A binder at this site on the phosphocarrier protein NPr from Pseudomonadota faces two kinds of chemistry side by side. Exposed methionine, isoleucine, leucine and alanine offer a nonpolar surface to cover, while the neighboring acidic side chains and backbone groups are costly to take out of water without a polar partner. All structures and binding outcomes described here come from computation, not from experiment.

Target sequence: MTTAVLKIENIKGLHARASAKLVEVVERFDADATVRKDGETASGDSIMGLLMLAASIGTYIEVETRGPDAEPLLAAITALVADKFGEGD

Starting design, a 73-residue minibinder: SELPRTDKKLRALRKKLTSRVSSPEDKAIIRKVMTNAQLSLVGNGPGGIFEIIKEQLKDVVPEAEEVVDAIRN

The two are predicted to dock like this:
């Protein structure tokens, strides 16, 4: 259980602040994340990489996690995306 | 360009700095400083980022200046 497809539901999508929150979640776990959209790939520890995916509201990202904490990290990322990155829209 | 290489250095630097402290509080400080550095890279480019990191972490991370300079070069 190391991969999930997640729908972007916050109005601004994976913009700079959302990307920063994703990186901060990844940094709390002994695990790595890879995020993919439309053939583009970014590391979950790179705000610049995540921003460049340009994942907008209504689109999907694929998240893969690896490492000792791969499962709790994937759960935390899933929750963050479902919470619209804390952006109450 | 210079942005992807600087981004890679900042990611490596976070790991190195974090490994030099043990307390959760110090690790949280490093995390915040490094998140702000990554945001600055995107918004303002690479200028001055390593100097800011050194200043913000000099009293938190043992030999912070030396670690930052090693990664920068």

The binder engages the target with two helices. On the first, P4 and D7 rest against target M48, D7 hydrogen-bonds to target S46, and R11 and R14 form salt bridges with target D45 and E27, respectively. On the second, R31 lies against target E27, T35 hydrogen-bonds to target E24, and Q38 to the backbone of target D45. Binder Q38, L39 and V42 together cover target A16, I47, M48 and L51. All mutations are in the binder, and each variant is built on and compared with the running best, initially the starting design.

K15Q gives a much lower predicted affinity. Binder K15, on the first helix, only grazes target D45, yet with glutamine there the binder cannot be placed reliably. A positive charge near the aspartate may matter even without close contact, although so slight a contact does not explain the size of the loss.

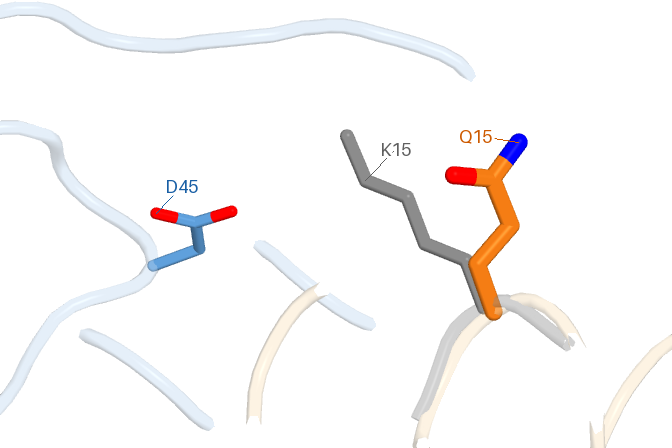
K15Q laid onto the earlier pose near target D45, with the old side chain in gray, the new one in orange and the target in blue. Here and below, any dashes link polar atoms that lie close in one sampled model; some don't hold up in repeat predictions, and the text doesn't count them.

With D7E, predicted affinity is lower. Glutamate keeps the aspartate's hydrogen bond to target S46 and its contact with M48, and also reaches the backbone of target I47 and M48. Elsewhere, binder L3 and V42 gain nonpolar contacts, but binder T35 loses its hydrogen bond to target E24. The longer side chain may shift the binder, improving the local fit at a cost across the site.

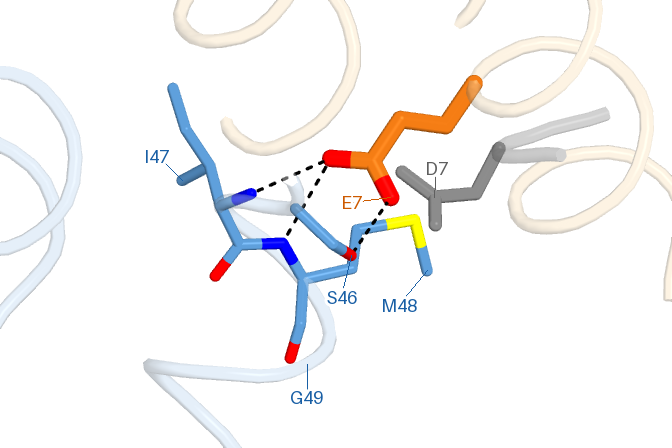
D7E with target S46, I47, M48 and G49.

Predicted affinity is far lower for Q38K, and no dependable binding mode emerges. Binder Q38, on the second helix, lies against target I47 while hydrogen-bonding to the backbone of D45. Lysine replaces a neutral amide, able to both donate and accept hydrogen bonds, with a charge that is probably hard to accommodate beside the isoleucine.

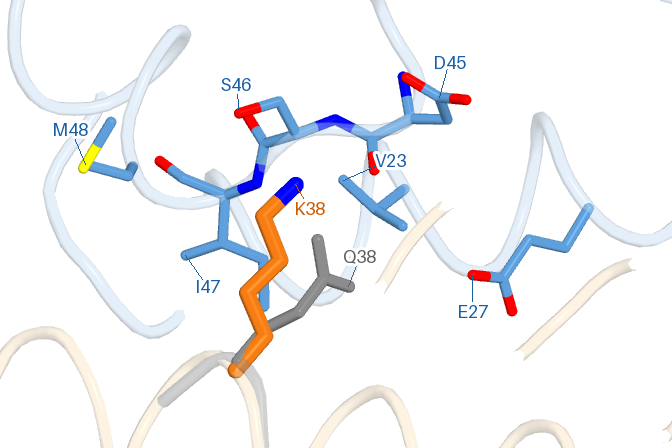
Q38K superimposed on the earlier pose, with target V23, E27 and D45 through M48.

R11Y leaves predicted affinity much lower. Binder R11 stretches along the target loop at D45 and S46 and pairs with the aspartate, whereas the tyrosine variant has no well-defined position on the target. A rigid, neutral ring cannot form that salt bridge and may also fit the loop poorly.

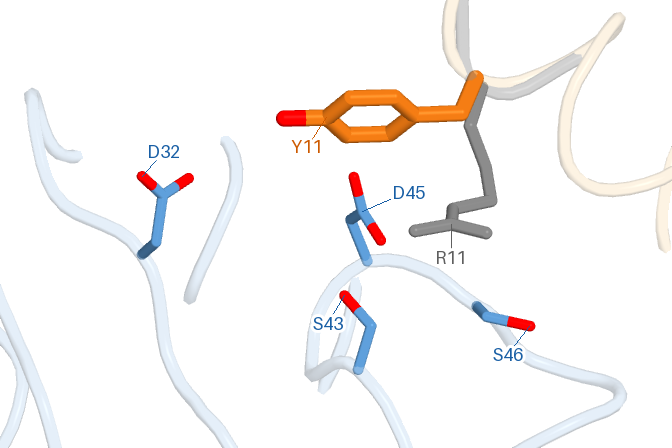
R11Y placed on the earlier pose beside target D32, S43, D45 and S46.

For P4A+A28E, predicted affinity is higher, and this variant becomes the running best. On the first helix, alanine retains little of the proline's contact with target M48. On the second, binder A28 had no persistent partner, and the new glutamate forms a salt bridge with target R28. Binder R31 now also lies against that target arginine, bringing positive charges close together. The new salt bridge could help, as could replacing a proline with a residue that favors helices, but the two mutations are not tested separately.

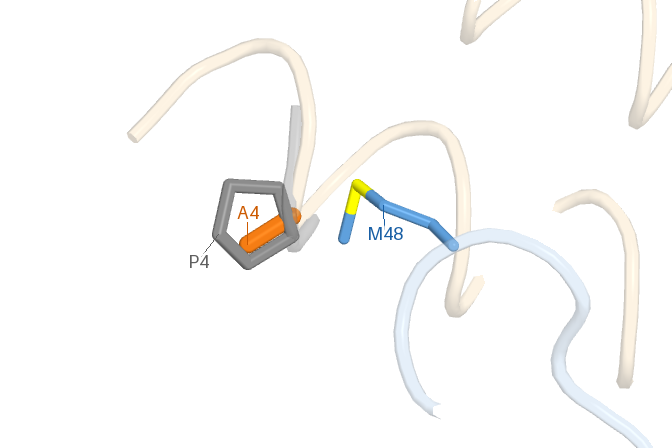
P4A next to target M48.

R31S yields a much higher predicted affinity and is carried forward in the new running best. Binder R31 lay against target E27 and R28, near the latter's like charge, whereas the small serine hydrogen-bonds to E27. Binder R14 regains its salt bridge with target E27, binder K32 forms one with target E24, and binder V42 again meets target L51, although the bridge from binder E28 to target R28 disappears. Removing bulk and repulsion plausibly lets the whole binder settle more comfortably.

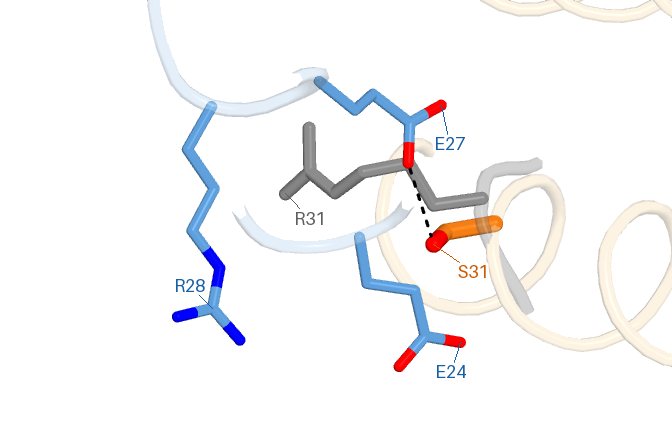
R31S with target E24, E27 and R28.

Under L39V, predicted affinity is far lower. Binder L39 spans target A16 and I47, while valine reaches only I47. Further along the second helix, binder K32 loses its salt bridge with target E24 and binder T35 no longer rests against that glutamate. Being nonpolar is apparently insufficient here: the shorter side chain leaves part of the patch uncovered, and its branching near the backbone is also less suited to a helix.

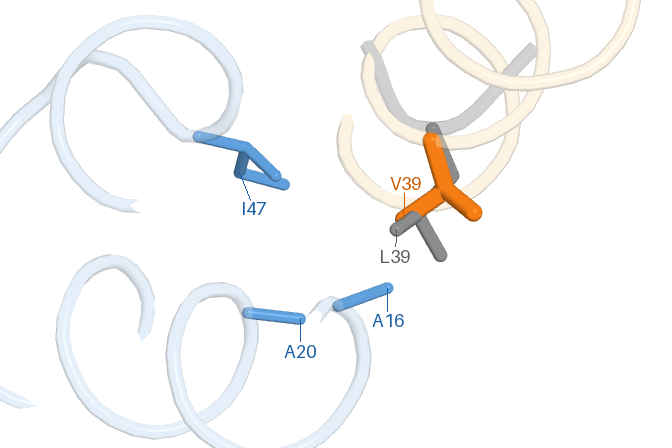
L39V facing target A16, A20 and I47.

V42F also has a much lower predicted affinity. Phenylalanine keeps the valine's contacts with target M48 and L51 and extends to M52, but binder T35 shifts its packing from target E24 to I47. The ring may wedge the second helix into a less favorable position, so that covering more nonpolar surface locally brings no net benefit.

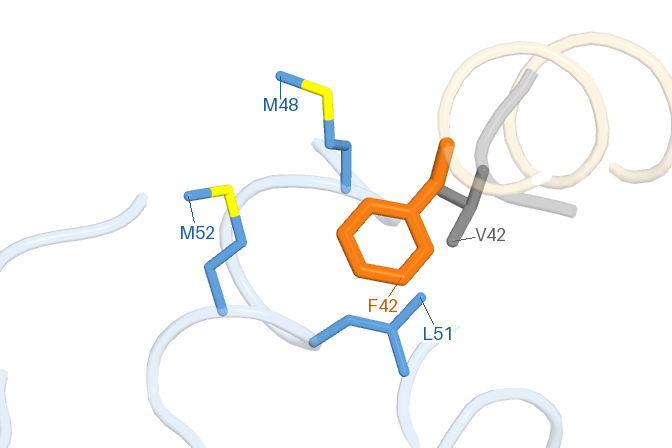
V42F against target M48, L51 and M52.

Q38K+L41M is far lower in predicted affinity, with no reliable placement on the target. It removes the glutamine that bonds to the backbone of target D45 and lies on I47, along with a second-helix leucine that just brushes target M48. Q38K alone had the same effect on the starting design and could account for the result, leaving the effect of methionine unknown.

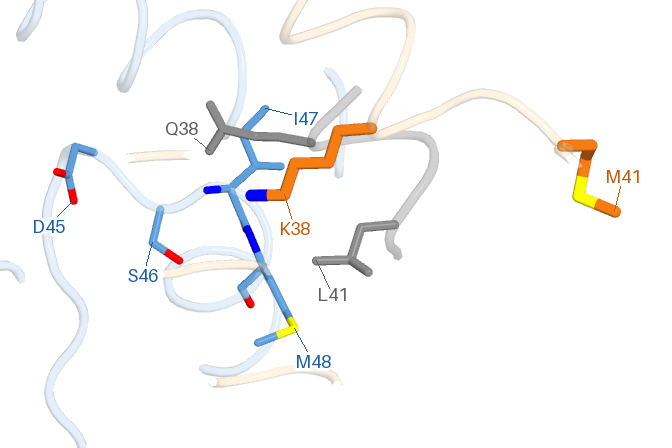
Q38K+L41M overlaid on the earlier pose, with target D45, S46, I47 and M48.

With R14K, predicted affinity is much lower. Lysine preserves the arginine's packing and salt bridge with target E27, so the local contacts do not explain the drop. The losses lie elsewhere: binder K15 gives up a salt bridge it makes with target D45 in the running best, and binder K32 and T35 lose their polar bonds to target E24. Arginine's reach and broad guanidinium group may hold the helices in an arrangement that lysine does not.

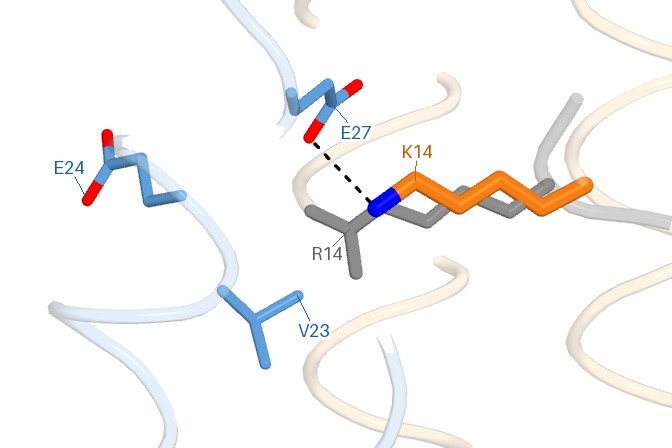
R14K with target V23, E24 and E27.

L41F results in a far lower predicted affinity. Binder L41 makes only marginal contact with target M48, but the phenylalanine variant finds no convincing binding mode. The contacts offer no clear reason; the ring might crowd the methionine or disturb the packing of the binder's own helices.

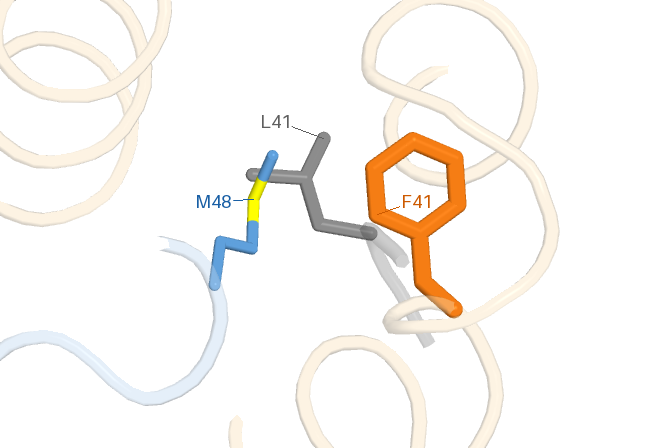
L41F near target M48.

Predicted affinity is higher with T35I, which joins the running best. Isoleucine still lies against target E24 but cannot make the threonine's hydrogen bond, and binder Q38 gains a hydrogen bond to the backbone of target I47. The gain comes despite the loss of the salt bridges from binder K15 and K32, and despite binder E28 approaching the like charge of target E24. Nonpolar contact with the glutamate's carbon chain, together with better seating of Q38, may outweigh these costs.

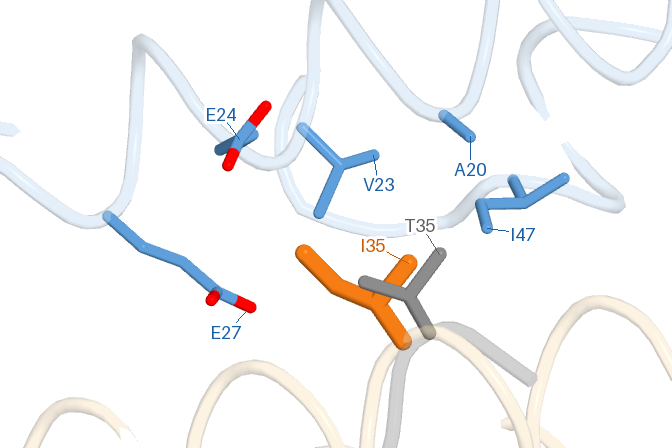
T35I among target A20, V23, E24, E27 and I47.

D7Q+I35Y has a much lower predicted affinity, and its position on the target is uncertain. Binder D7 had hydrogen-bonded to target S46 and touched M48, while binder I35 had rested on target E24. Glutamine removes a charge and adds length at one position, and tyrosine adds a large ring at the other. Either change or both could be responsible.

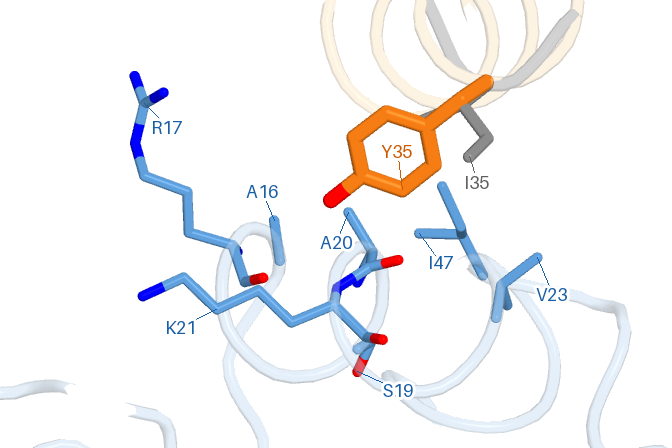
I35Y laid onto the earlier pose, with target A16, R17, S19, A20, K21, V23 and I47.

For R11Q+K15V, predicted affinity is far lower and no trustworthy complex is obtained. The pair removes the salt bridge from binder R11 to target D45 as well as the lysine that skims the same aspartate. Their shares cannot be separated, but the result agrees with R11Y and K15Q in suggesting that this loop favors positive charge opposite it.

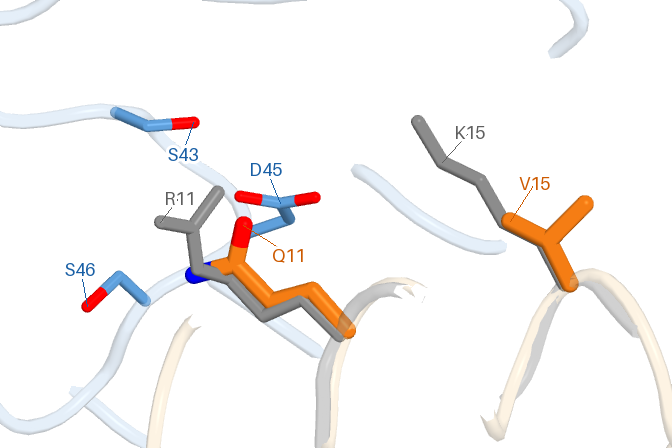
R11Q+K15V superimposed on the earlier pose beside target S43, D45 and S46.

Q38F brings a much lower predicted affinity, again without a dependable binding mode. In the running best, binder Q38 rests on target I47 and hydrogen-bonds to the backbone of D45 and I47. Phenylalanine could suit an isoleucine neighbor but offers the backbone no polar partner. Taken with Q38K, this suggests that the position depends on the amide's size and bonding pattern.

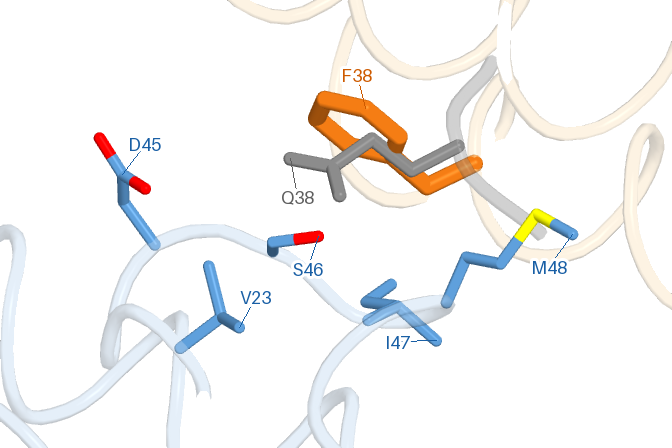
Q38F with target V23, D45, S46, I47 and M48.

R14N gives a lower predicted affinity. Asparagine hydrogen-bonds to target E27 but loses the arginine's salt bridge and packing, and binder E28 no longer lies close to the like charge of target E24. Since lysine keeps the salt bridge and suffers a larger loss, albeit on an earlier design, charge alone is unlikely to explain the preference for arginine.

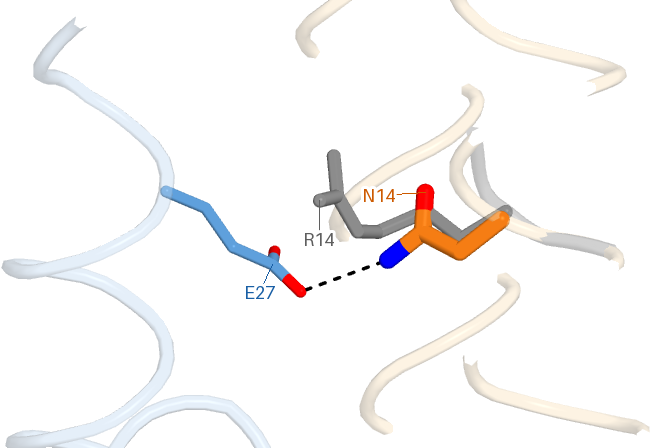
R14N facing target E27.

The best design overall is therefore the one carrying P4A+A28E+R31S+T35I, with a much higher predicted affinity than the starting design and a confidently modelled interface.

Its sequence: SELARTDKKLRALRKKLTSRVSSPEDKEIISKVMINAQLSLVGNGPGGIFEIIKEQLKDVVPEAEEVVDAIRN

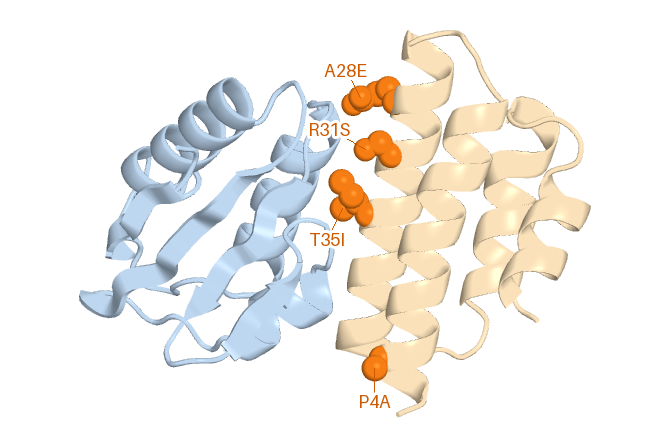
The whole final complex, with the target in pale blue, the binder in pale orange and the side chains that differ from the start as orange spheres.

The predictions favor a binder that covers this target's nonpolar patch with closely sized side chains: leucine at binder position 39 over target A16, A20 and I47, and valine at 42 against M48 and L51. At the target loop, they favor glutamine at 38 for the backbone of D45 and I47, a short aspartate at 7 for S46, and arginine at 11 for D45, with lysine nearby at 15. Along the target's acidic helix, they favor arginine at 14 and a small polar serine at 31 for E27, and a nonpolar isoleucine at 35 against E24. Alanine at 4 and glutamate at 28 are supported only as a pair, and the glutamate's salt bridge does not persist.

The changes to avoid, by the same predictions, are aromatic rings at binder positions 11, 38, 41 and 42, a shorter side chain at 39, lysine at 38, loss of positive charge opposite target D45, and a long cationic side chain beside target R28. Even conservative swaps at 7 and 14 lower predicted affinity, so a preserved or added local contact should be weighed against what happens across the rest of the interface.